Interviewer: The target is a transposase IS200-like domain-containing protein from Planctomycetia: MPCYLFTYHAYGSWLPDRRRGYVRRDRGIIPADTHVAKLYRRDMAESPVVLNGALQRAAIAALLDSQQPQRFNMHAMATDRTHVHALLSWRDSRDAVKMRALLKGSVTRALNAEFGRRNWLAEGGSRKQVRDRRHFDHLRTEYLPKHTGWKWLPERGYFL

The starting nanobody, numbered sequentially along the chain, is: QVQLVESGGGLVQAGGSLRLSCAASGSSVSDYAIGWYRQAPGKQRELVAAIFMDGDINYADSVKGRFTLSRDNAKNTVYLQMNSLKPEDTAVYYCNVYGSGRYWGQGTQVTVSS

Here is the predicted structure of the unmutated complex.
């Protein structure tokens, strides 16, 4: 039974004009560079997304609503302003790459419907297989609940 | 854990009002996100409104402006005030911890006549 922690990133959440700056080899840590940030934004189709509370809850709801039609079980979720994390399992032979892409689509369609069409989530993210009970329990009871945004557990529902 | 019991349903004429109650016991209602749902004959159960621990409230588009969700912590109860009722609002109404896989209660029947 495949069990994975999927992570999705808000669109544009890594731009180099963040207050902290970015690193270049020849100059060490450089202050945020508006010229470099303008080049990245010129190449981006749309502005960066910040996942506010309403967006966080809508992403969680979209993933929960997809459980029956897509035949998987959600075990825990956590969000913040830049990430959505989902701990889930399924019993058929679909691979994790296809499953992650399918669920990204479910979130995108729900956010488009409620908040308007745009790029909500970045391309890529992560898929971490969960192979044993200790790792699963740690993610569900310690790692995910410590996040600062909206969280979800089957026995608790939504919580902060 | 928290137990939730629905009440306040009944028969009302179109344009009328009802207030449904979701009484909690075993825990404080303010510790949970609470949702009201409804299920009409032959239809799937649908969310009507949800109130979160921080006080934010979401309403289904079909009830916005007519229904008001509120929480009274002293009475450990969540209320759904339903105004300007339509025959389409006829359903069994349920409350539950929002987003949880908990079992559903019996619900409370609301019937809106012409």
């Amino acid at each position: 039974m495949p069990c994975y922690l999927f992570t999705y990133h808000a669109y544009g959440s890594w731009l180099p004009d963040r207050r902290r700056g970015y690193v270049r080899r020849d100059r060490g840590i450089i202050p945020a560079d508006t010229h470099v940030a303008k080049l990245y934004r010129r190449d981006m189709a749309e502005s960066p997304v910040v996942l506010n509370g309403a967006l966080q809850r809508a992403a969680i709801a979209a993933l929960l609503d997809s459980q029956q039609p897509q035949r998987f079980n959600m075990h825990a979720m956590a969000t913040d302003r830049t990430h959505v994390h989902a701990l889930l399992s399924w019993r058929d032979s679909r691979d994790a790459v296809k499953m992650r892409a399918l669920l990204k689509g479910s979130v995108t369609r729900a956010l488009n419907a409620e908040f308007g069409r745009r790029n909500w989530l970045a391309e890529g993210g992560s898929r971490k297989q969960v192979r044993d009970r200790r790792h699963f329990d740690h993610l569900r009871t310690e790692y995910l609940p410590k996040h600062t945004g909206w969280k979800w557990l089957p026995e608790r529902g939504y919580f902060l | 854990q928290v137990q939730l019991v629905e009440s306040g349903g009944g028969l009302v004429q179109a344009g009328g009002s009802l207030r449904l109650s979701c009484a909690a016991s075993g825990s404080s209602v303010s510790d949970y996100a609470i949702g009201w749902y409804r299920q009409a004959p032959g239809k799937q159960r649908e969310l009507v409104a949800a109130i979160f621990m921080d006080g934010d409230i979401n309403y289904a588009d079909s009830v916005k402006g007519r229904f008001t969700l509120s929480r009274d912590n002293a009475k450990n109860t969540v209320y759904l005030q339903m105004n300007s009722l339509k025959p389409e609002d006829t359903a069994v109404y349920y409350c539950n911890v929002y987003g949880s896989g908990r079992y559903w209660g019996q619900g409370t029947q609301v019937t809106v006549s012409s």

Designer: Every structure and binding outcome here comes from computation, and none is measured.

Interviewer: What's the predicted effect of p.Met53Pro on binding?

Designer: Positive. In the binder's CDR2, Met53 lies against the target's Trp150 and Phe159, while proline keeps only Trp150. Its ring may make up for that by stiffening the loop. This mutant becomes the running best.

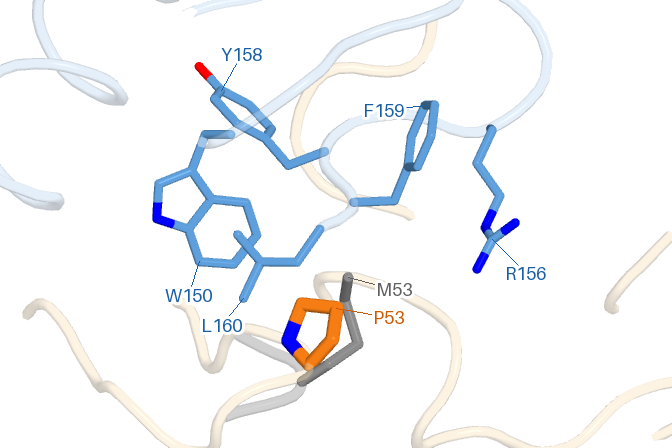
The p.Met53Pro swap near target Trp150 and Phe159, with the old side chain gray, the new one orange and target residues blue. Each close-up shows one of several predicted models, with close polar atoms joined by dashes; the text goes by what most predictions agree on, which may be fewer bonds.

Interviewer: Is p.Phe52Val predicted to bind worse than the running best?

Designer: Yes, far worse. Phe52, also in CDR2, nestles against the target's Arg57, Trp150 and Tyr158. With valine, no reliable binding arrangement emerges, probably because it is too short to span that group and lacks an aromatic face.

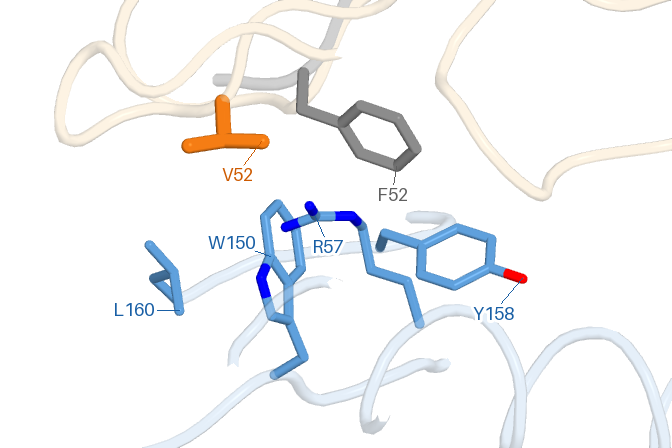
The p.Phe52Val swap with target Arg57, Trp150 and Tyr158.

Interviewer: Could p.Val97Ala weaken the interaction?

Designer: Yes, it likely weakens it greatly. Val97 in CDR3 only grazes the target's Arg156, yet the alanine mutant cannot be placed with confidence. So slight a contact doesn't explain the loss; valine may instead support the loop's shape.

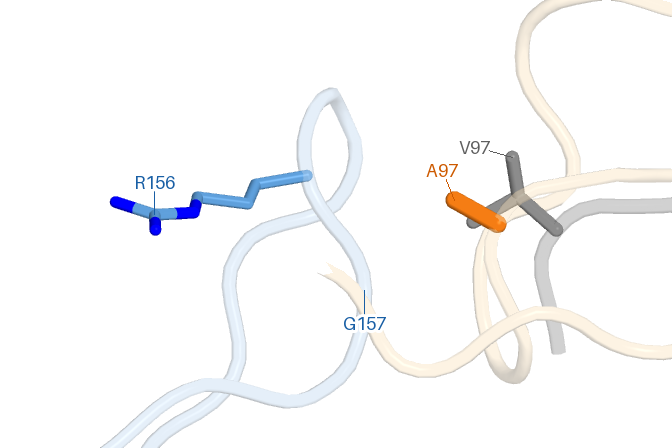
The p.Val97Ala swap with target Arg156 and Gly157.

Interviewer: And the expected effect of p.Val97Pro, briefly?

Designer: Strongly negative. The light touch on Arg156 again gives way to an uncertain complex. Alanine and proline both lack valine's branching and its preference for an extended backbone, which could matter at the base of CDR3.

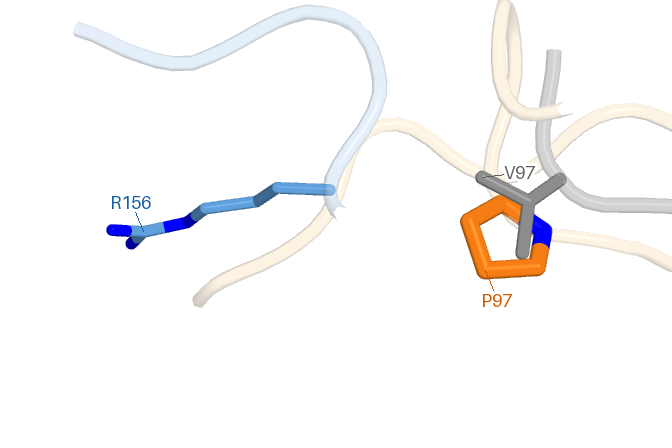
The p.Val97Pro swap beside target Arg156.

Interviewer: Does p.Gly99Phe come out as a worse binder in the predictions?

Designer: Yes, much worse. Gly99 in CDR3 hydrogen-bonds through its backbone to the target's Trp152, and the mutant finds no convincing fit. Such a close backbone approach plausibly leaves no room for a large ring.

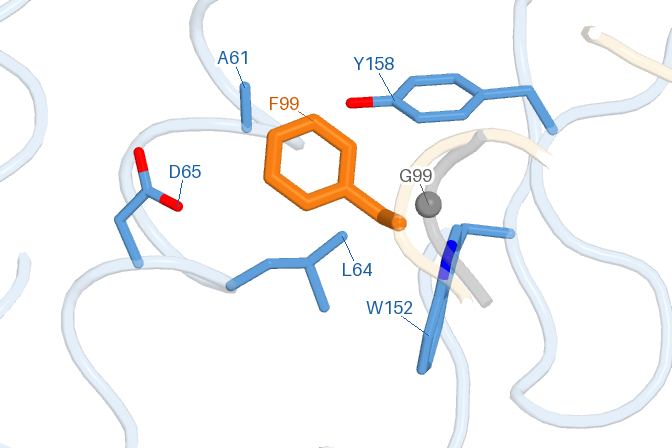
The p.Gly99Phe swap with target Leu64, Trp152 and Tyr158.

Interviewer: Might p.Pro53Asp loosen the interaction?

Designer: Yes, a large loss is expected. Pro53 rests on the target's Trp150, whereas aspartate leaves the binding arrangement unresolved. A charged group is probably a poor partner for a surface that accepts nonpolar methionine and proline.

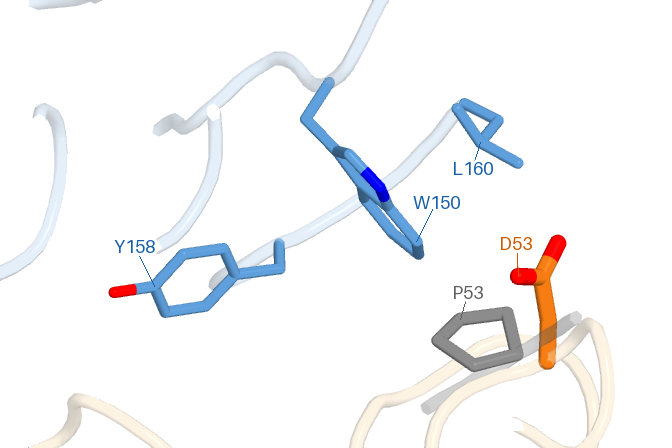
The p.Pro53Asp mutant laid onto the earlier design's pose, near target Trp150 and Tyr158.

Interviewer: What's the short verdict on predicted binding for p.Pro53Phe?

Designer: Very negative. Replacing the proline on Trp150 again yields no trustworthy complex, so being nonpolar is not enough. I infer that compact proline and flexible methionine fit where a bulky, rigid ring does not.

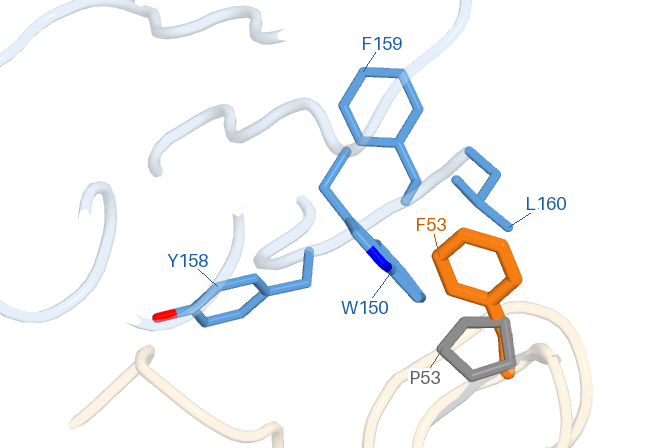
The p.Pro53Phe mutant laid onto the earlier design's pose, near target Trp150 and Phe159.

Interviewer: Is modelled binding worse with p.Asp56Ser?

Designer: No, it is better. Asp56 in CDR2 leans on the target's Arg57 and forms a salt bridge with it, while serine only brushes it. Elsewhere, the binder's Ala33 gains contact with the target's Tyr158. An exposed salt bridge can be worth little, and losing it may let the binder settle differently. The running best now carries p.Met53Pro + p.Asp56Ser.

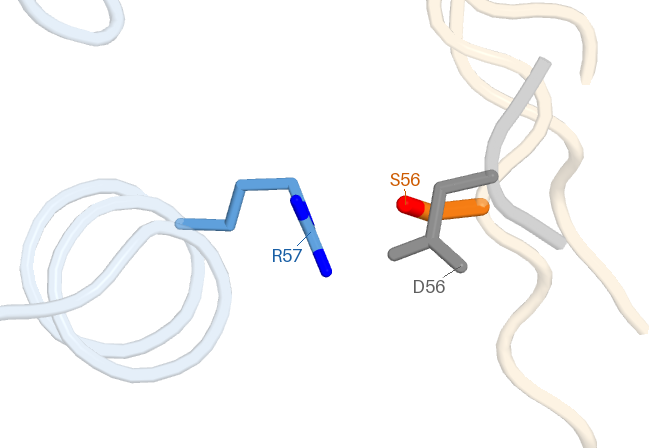
The p.Asp56Ser swap beside target Arg57.

Interviewer: Could p.Tyr32Leu weaken binding?

Designer: Yes, it is predicted to weaken it sharply. Tyr32 in CDR1 lies against the target's Arg156, and with leucine the binder's placement becomes doubtful. Aromatic rings pair well with arginine's flat, charged tip, which leucine cannot imitate.

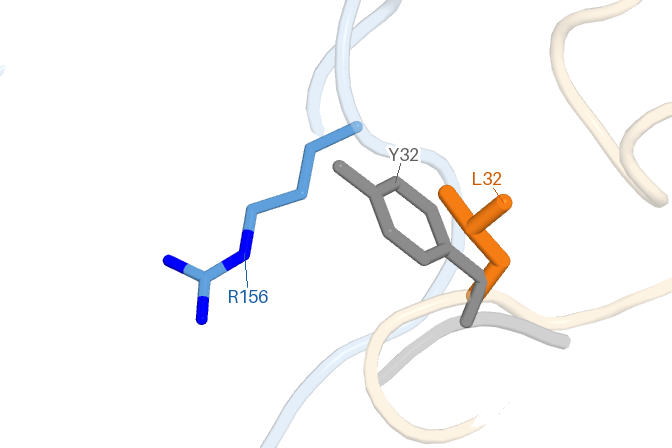
The p.Tyr32Leu swap beside target Arg156.

Interviewer: What is p.Tyr32Trp expected to do?

Designer: Neutral. Tryptophan meets Arg156 as tyrosine does. That suggests an aromatic ring is what counts, with no benefit from extra size. The running best keeps Tyr32.

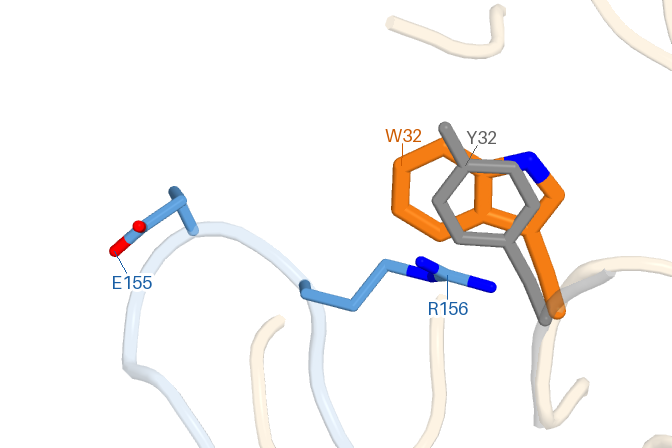
The p.Tyr32Trp swap with target Glu155 and Arg156.

Interviewer: Is the p.Phe52Leu mutant a poorer predicted binder than the running best?

Designer: Yes, far poorer. Phenylalanine's contacts with Arg57, Trp150 and Tyr158 give way to no dependable fit. Leucine is larger than valine and fares badly too, so the site seems to need the broad, flat ring.

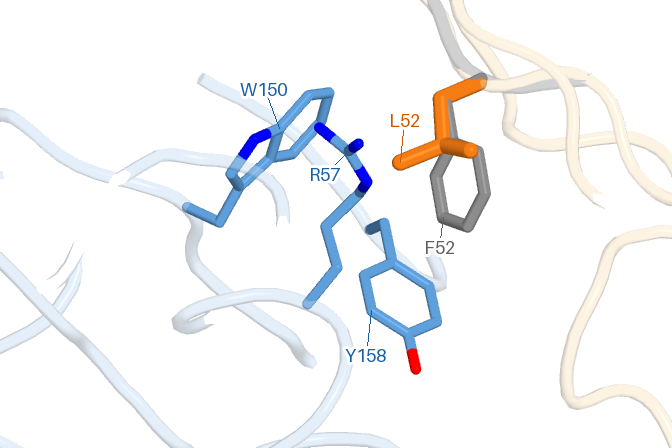
The p.Phe52Leu mutant laid onto the earlier design's pose, with target Arg57, Trp150 and Tyr158.

Interviewer: Could p.Ser100Thr weaken the interaction?

Designer: Unlikely; it is predicted to strengthen it. Ser100 in CDR3 hydrogen-bonds to the backbone of the target's Pro154. Threonine keeps that bond and also sits snugly against Pro154 and Gly157, presumably thanks to its extra methyl group. This swap joins the running best.

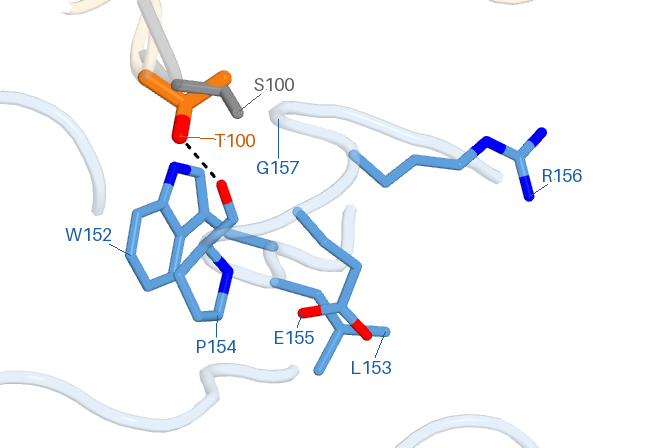
The p.Ser100Thr swap with target Pro154 and Gly157.

Interviewer: What's the computed effect of p.Tyr98Phe, in brief?

Designer: Strongly negative. Tyr98 in CDR3 presses against the target's Tyr158, and phenylalanine gives no credible complex. Only the hydroxyl is removed, so it appears to matter, though the contacts don't show why.

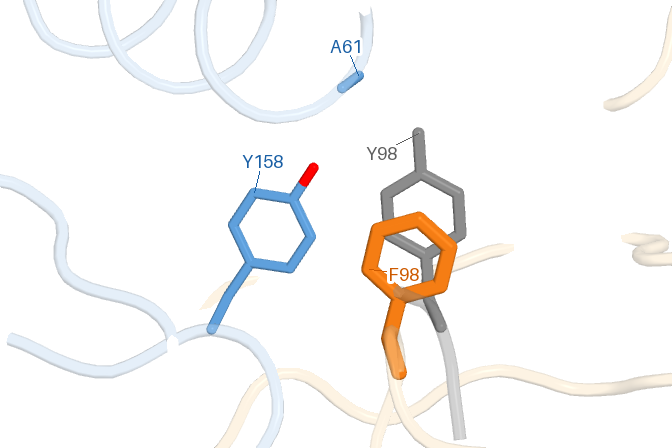
The p.Tyr98Phe swap with target Ala61 and Tyr158.

Interviewer: Is p.Asp54Pro expected to bind worse?

Designer: Yes, much worse. Asp54 in CDR2 touches the target's Trp150 and Leu160, while the proline mutant has no well-defined position. A second proline directly after Pro53 may force the loop out of shape.

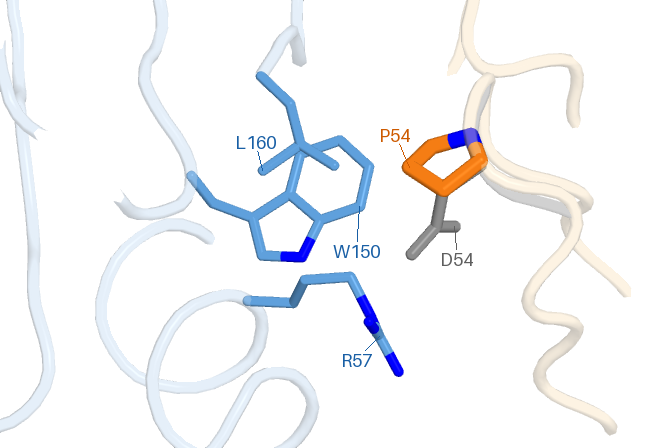
The p.Asp54Pro mutant laid onto the earlier design's pose, near target Trp150 and Leu160.

Interviewer: Might p.Tyr98Leu weaken binding?

Designer: Yes, it likely weakens it considerably. Leucine still reaches the target's Tyr158, but the binder's Thr100 loses its hydrogen bond to Pro154 and its contact with Gly157. Given the phenylalanine result, the whole tyrosine may be needed to position CDR3.

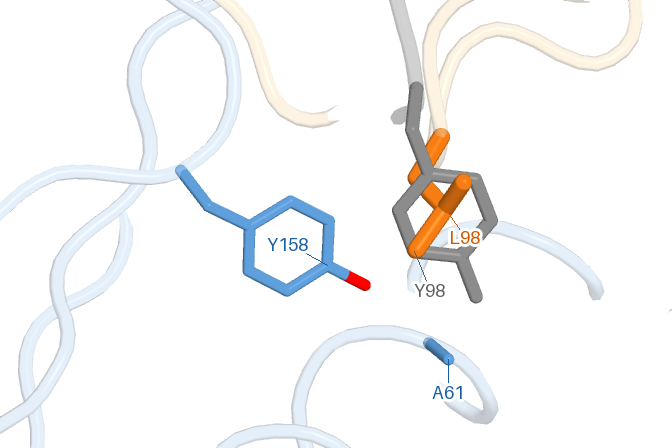
The p.Tyr98Leu swap with target Ala61 and Tyr158.

Interviewer: Which design is best overall?

Designer: The one with p.Met53Pro + p.Asp56Ser + p.Ser100Thr, predicted to bind far better than the start, with a confidently modelled interface. Its sequence is: QVQLVESGGGLVQAGGSLRLSCAASGSSVSDYAIGWYRQAPGKQRELVAAIFPDGSINYADSVKGRFTLSRDNAKNTVYLQMNSLKPEDTAVYYCNVYGTGRYWGQGTQVTVSS

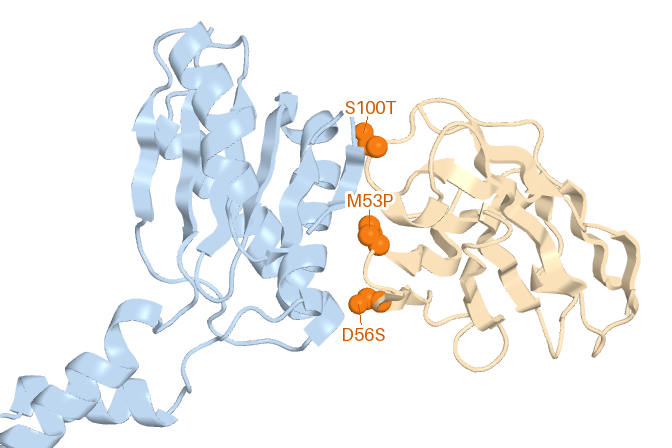
The whole final complex, with the target pale blue, the binder pale orange and the side chains that differ from the start as orange spheres.

Interviewer: What does this target want from a binder?

Designer: The predictions favor close coverage of its strand and loop residues from Trp150 to Leu160, plus Arg57 on a helix. In the binder's CDR2, that means aromatic Phe52 against Arg57, Trp150 and Tyr158, compact Pro53 on Trp150, and Asp54 by Trp150 and Leu160. Small, neutral Ser56 is preferred to aspartate, and in the final model it hydrogen-bonds to Arg57.

In CDR3, they favor Tyr98 against the target's Tyr158, which CDR1's Ala33 also touches, Gly99 for its backbone bond to Trp152, and Thr100 for both bonding and packing at Pro154. Binder Val97 and an aromatic residue at 32 also look worth keeping, although neither is among the final model's main contacts.

The predictions argue against aliphatic replacements for the rings at binder positions 32, 52 and 98, removing Tyr98's hydroxyl, phenylalanine at 53 or 99, aspartate at 53, proline at 54 or 97, and alanine at 97.